Editing a nanobody against an ABM domain-containing protein

The target, an ABM domain-containing protein from Chloroflexota: MAIRLIVHLQALPGKQEEMVDAYRKRVKEVRSEPGCIDFRAFQDIENPDQIVLIEGWESQESLTVHGSVPKDPSATDPQSLRTAVGHERYEYE

The starting binder, a nanobody of 117 residues: EVQLVESGGGLVQPGGSLRLSCAASGGTFSDYWYGWFRQAPGKEREFVAAIRASSGITAYADSVKGRFTISADNSKNTAYLQMNSLKPEDTAVYYCAKLAPRKPFDWGQGTLVTVSS

The site spans two stretches of the target. In one, a helix ending at S32 leads through the loop E33, P34 and G35 into a strand at C36 and I37. The other runs from E58 along a helix bearing E61, S62, T64, V65 and S68 to a loop at V69 and P70. The nanobody's CDR3 loop bridges both stretches, as does W33 of CDR1, while CDR2 lies against target S68 to P70 and framework residues cover the second helix.

Residues are numbered sequentially along each chain, without an antibody numbering scheme. Every structure and change in binding described here is a prediction rather than a measurement. Each mutant is made from the best design so far, called the parent, and replaces it only by improving on it.

The first mutant carries L99E in CDR3. Judged against the parent, its predicted hold on the target is far looser. Binder L99 rests on target P34, whereas the mutant has no reliable modelled placement. A likely reason is the cost of taking a carboxylate out of water to sit beside a nonpolar proline ring.

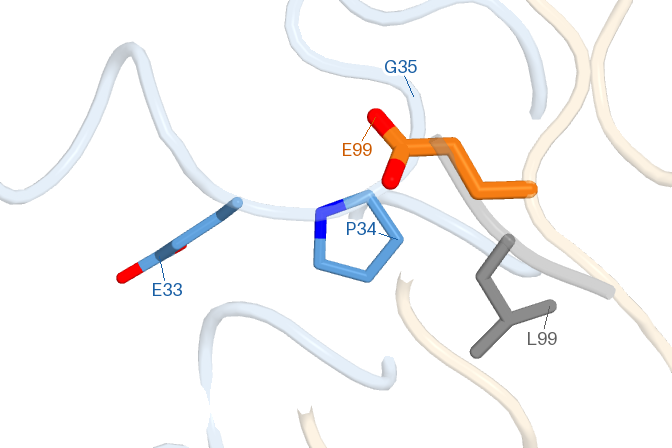
L99E beside target E33, P34 and G35, with the old side chain in gray, the new one in orange and target residues in blue. The close-ups each come from a single predicted structure, whose polar contacts are dashed; the text goes by what most predictions agree on, which may be fewer bonds.

Setting P104K, also in CDR3, against the parent gives a tie in predicted binding. The proline lies against target E58, and the lysine only grazes it. A positive charge near an acid does not guarantee a salt bridge, and the parent is kept.

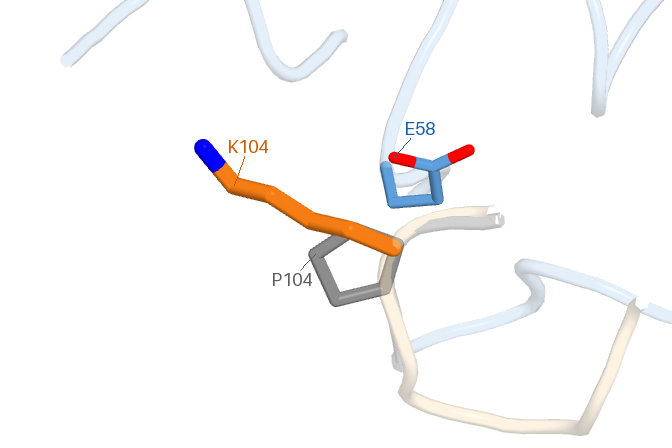
P104K with target E58.

The binder bearing I57R+P101A is predicted to underperform the parent. In the parent, I57 of CDR2 meets target P70 and P101 of CDR3 meets target S32, but the mutant's position is uncertain. A charge in a nonpolar contact could be responsible, as could a less rigid CDR3, and the two cannot be separated here.

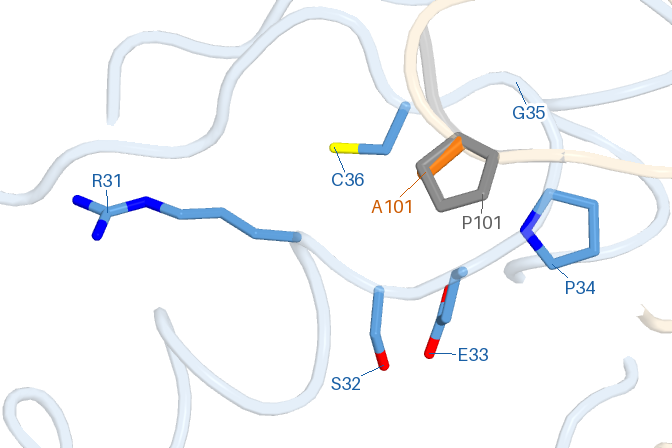
P101A with target R31 through C36.

In the modelled complex, R102N+F105S binds far less favorably than the parent. Binder R102 makes a backbone hydrogen bond with target C36 and leans on I37, while binder F105 covers target P34, E61 and S62. No dependable pose emerges for the mutant. Serine could hardly fill the space of the aromatic ring, though either edit may contribute.

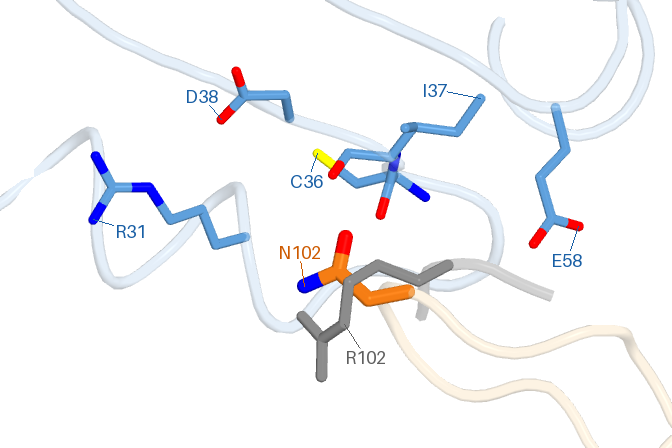
R102N with target R31, C36, I37, D38 and E58.

With K103Y in CDR3, the computed grip on the target is much weaker than the parent's. The lysine only brushes target G35 and E58, yet the tyrosine mutant cannot be placed with confidence. Such light contacts do not explain the loss, although a positive charge near E58 may be useful at a distance.

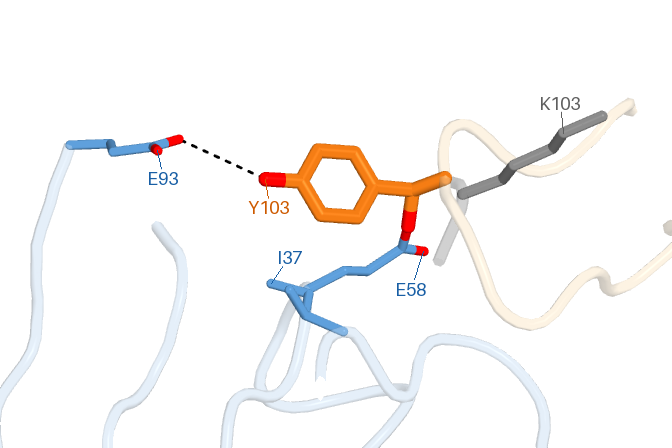
K103Y with target I37, E58 and E93.

Between A100L and the parent, the predicted advantage goes to the parent. This CDR3 position keeps its backbone hydrogen bond to target G35, but its neighbors change. Binder P101 leaves target S32, and binder R102 trades its backbone bond with target C36 for a bond to the backbone of I37. The larger side chain seems to shift the loop's fit.

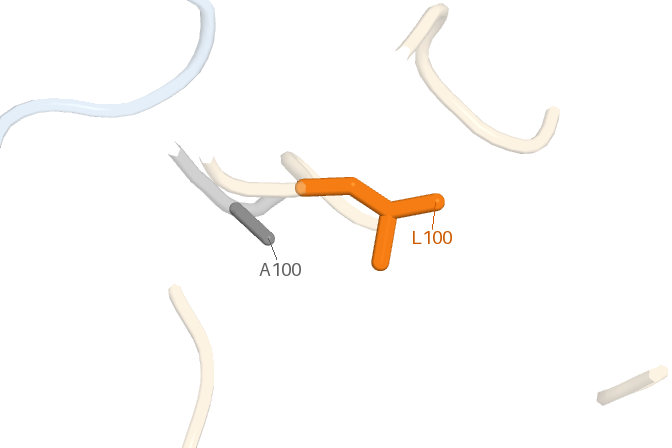
A100L, with no target residue near enough to be drawn.

The mutant carrying T58I in CDR2 is expected to outperform the parent. Threonine and isoleucine alike make only marginal contact with target P70, so the contacts offer no explanation. T58I is carried forward in the new parent.

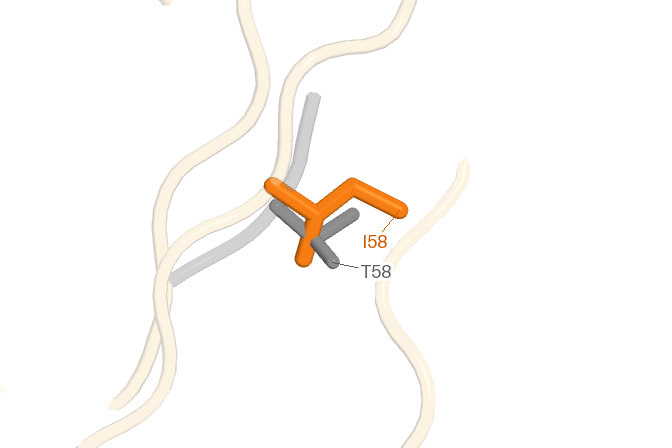
T58I, with no target residue within drawing range.

Modelled with the target, P101N binds much less favorably than the parent. Binder P101 sits against target S32, and with asparagine there is no trustworthy pose. Proline restricts the backbone, which may keep the residues on either side aligned for their hydrogen bonds to target G35 and C36.

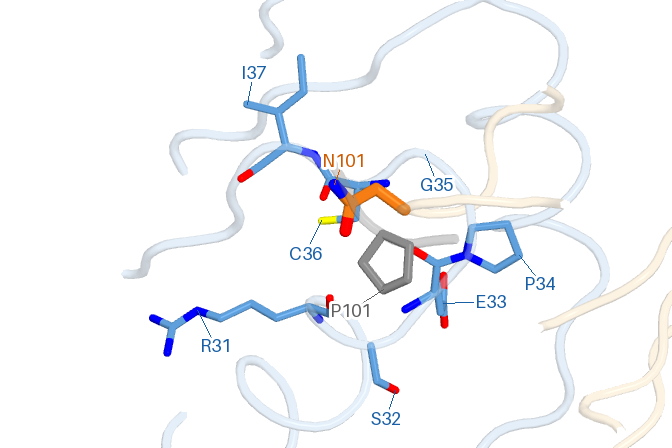
P101N, laid onto the parent's pose, with target R31 through I37.

Compared with the parent, F105N has a far looser predicted hold. The phenylalanine spans target P34 and the helix at E61 and S62, while the mutant finds no clear seat. A small polar amide is probably a poor substitute for a broad ring joining the two halves of the site.

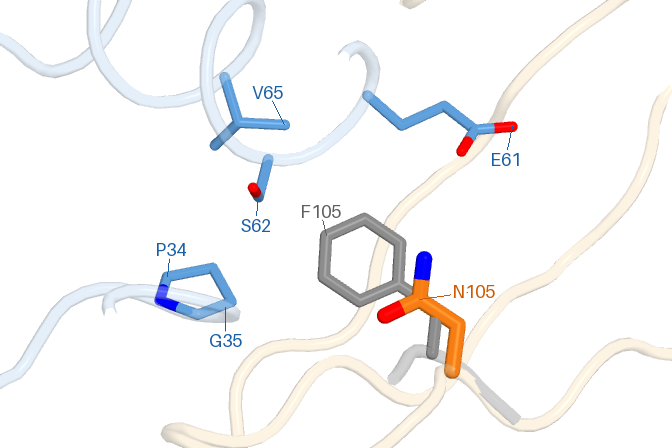
F105N with target P34, G35, E61, S62 and V65.

For L99V+F105Y against the parent, predicted binding favors the parent by a wide margin. Both original residues touch target P34, and the mutant's placement is unresolved. Valine branches close to the backbone and tyrosine adds a hydroxyl that needs room and a partner, so either might disturb this patch.

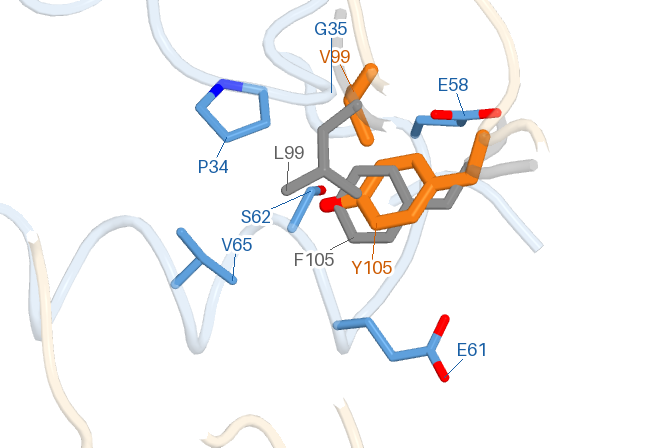
L99V+F105Y with target P34, G35, E58, E61, S62 and V65.

The binder bearing L99Y is predicted to fall far short of the parent. Leucine's contact with target P34 gives way to an uncertain pose. There may simply be too little room here for an aromatic ring.

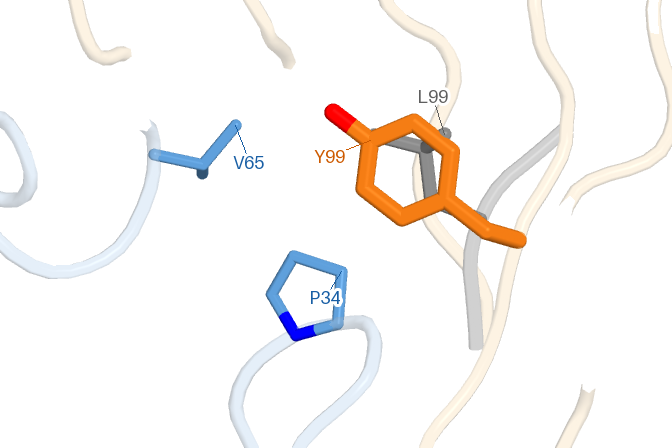
L99Y with target P34 and V65.

In the computed complex, the CDR2 mutant R52H binds less favorably than the parent. The arginine just reaches target S32, and histidine makes no consistent contact. The longer side chain or its charge may help at this edge of the site.

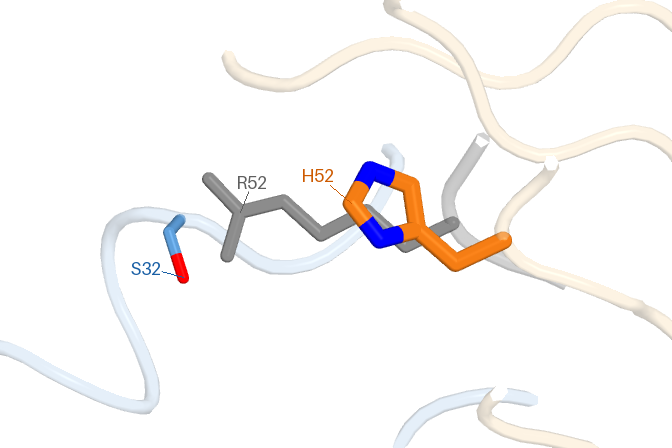
R52H with target S32.

Judged against the parent, A100G+K103E is expected to hold the target far more loosely. Binder G100 retains the backbone bond to target G35, and E103 gains a backbone hydrogen bond to target E58. However, binder F37, P101 and P104 lose their packing on target V65, S32 and E58, respectively. Glycine's flexibility, repulsion between the two acids, or both may unsettle the loop.

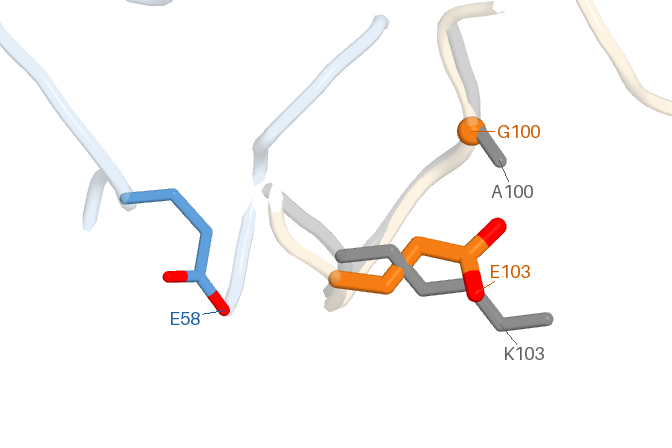
A100G+K103E with target E58.

Weighing I57W against the parent gives the parent a large predicted advantage. Isoleucine fits against target P70, whereas the tryptophan mutant has no convincing pose. Both side chains are hydrophobic, which points to size or shape as the difficulty.

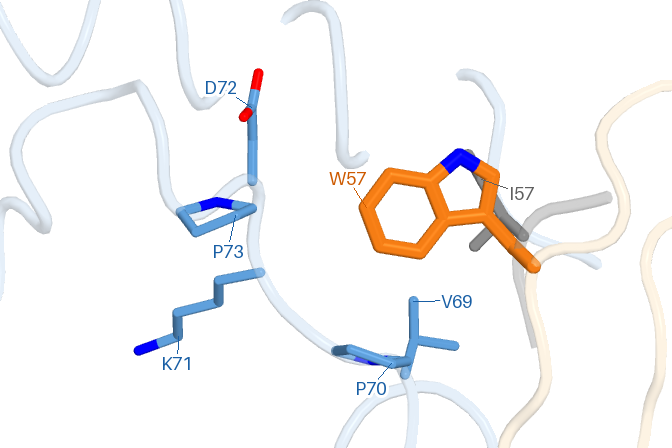
I57W with target V69 through P73.

The binder with K103R+P104K is predicted to outperform the parent. R103 skims target G35 and E58 much as lysine does, and K104 touches E58 more lightly than proline, so direct contacts do not account for the gain. P104K alone ties with an earlier parent, which suggests that the arginine or the pairing matters, perhaps through attraction to E58. Both edits join T58I in the parent.

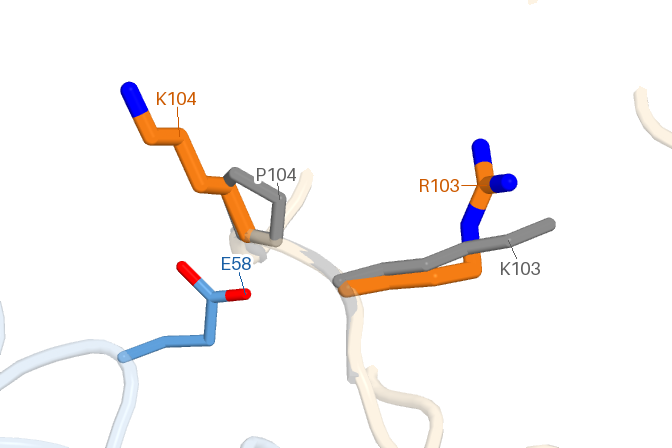
K103R+P104K with target E58.

In the modelled complex, L99G binds more favorably than the parent. Glycine gives up most of the contact with target P34, but binder W33 gains a hydrogen bond to the backbone of target S32 and packs against target E33. Binder K104 also settles onto target E58. Removing the side chain apparently lets other residues fit more closely, and L99G is carried forward.

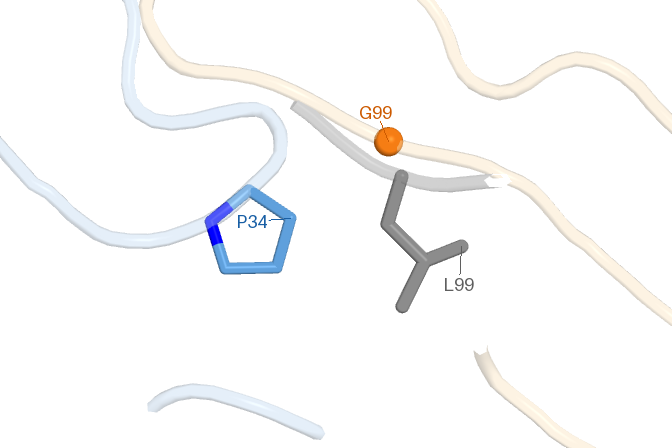
L99G with target P34.

With W33F+P101G, the predicted hold is far looser than the parent's. Phenylalanine lacks tryptophan's ring NH, and binder F33 loses the bond to target S32 and the contacts with E33 and V69, keeping only P34. Binder G101, in place of proline's contact with S32, takes over the backbone bond to target G35 from A100. Binder R102 loses its bond to target C36, and F105 its packing on target E58. A new hydrogen bond from binder R52 to the S32 backbone evidently does not compensate, and neither edit can be blamed alone.

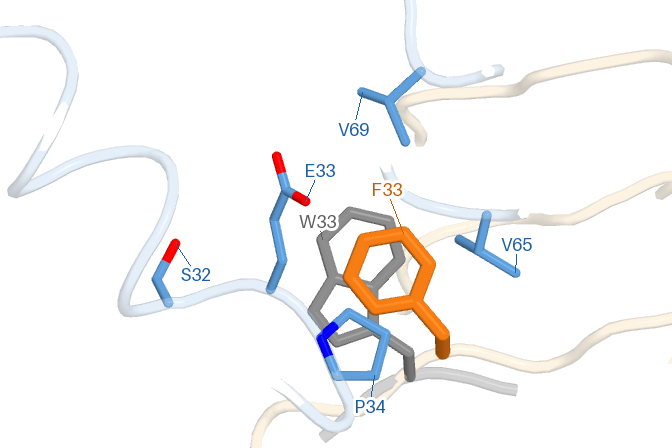
W33F with target S32, E33, P34, V65 and V69.

K104R against the parent is a draw in predicted binding. Arginine lies against target E58 just as lysine does, suggesting that either long, positive side chain serves. The parent keeps K104.

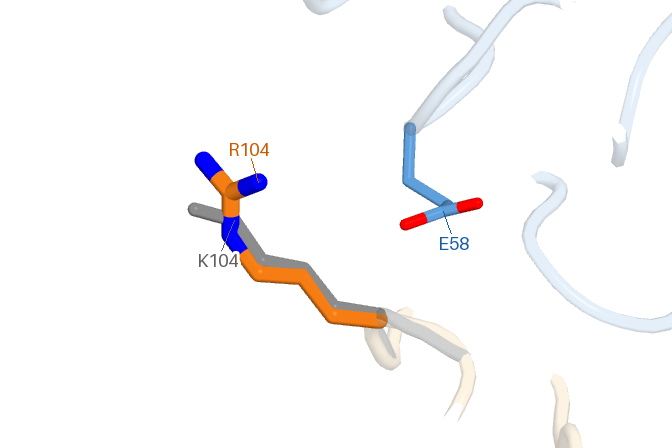
K104R with target E58.

The best design overall carries T58I+L99G+K103R+P104K. Its interface is modelled with confidence, and it is predicted to bind far better than the starting nanobody.

Its sequence: EVQLVESGGGLVQPGGSLRLSCAASGGTFSDYWYGWFRQAPGKEREFVAAIRASSGIIAYADSVKGRFTISADNSKNTAYLQMNSLKPEDTAVYYCAKGAPRRKFDWGQGTLVTVSS

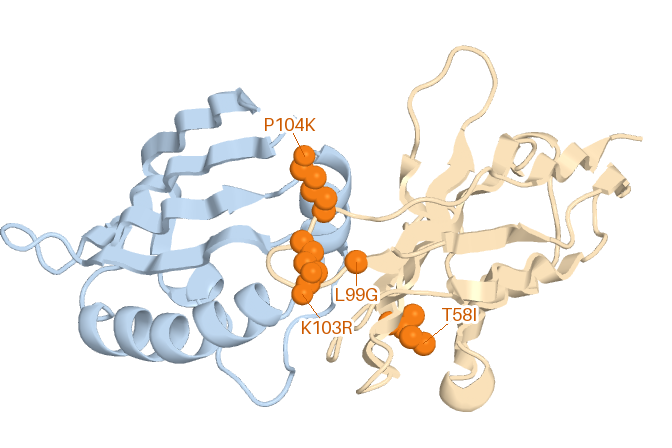
The whole final complex, with the target in pale blue, the binder in pale orange and the side chains that differ from the start as orange spheres.

Against this target, the predictions favor an aromatic center beside a closely fitted CDR3 backbone. Binder W33 and F105 both cover target P34, with the tryptophan bonding to the backbone of S32 and the phenylalanine reaching the helix at E61, S62 and V65. Binder A100 and R102 pair with the backbone of target G35 and C36, and do so in designs that fare best with alanine at 100 and proline at 101. Binder F37, F47, A59 and W107 also line the helix, though no edit tests them.

Around that center, the predictions prefer glycine at binder position 99, isoleucine at 57 and 58, arginine at 52, and arginine at 103 paired with lysine or arginine at 104, near target E58. They disfavor an acid or a large ring at 99, more bulk at 57 or 100, asparagine at 101, a small polar residue at 105, and giving up the positive charge at 103.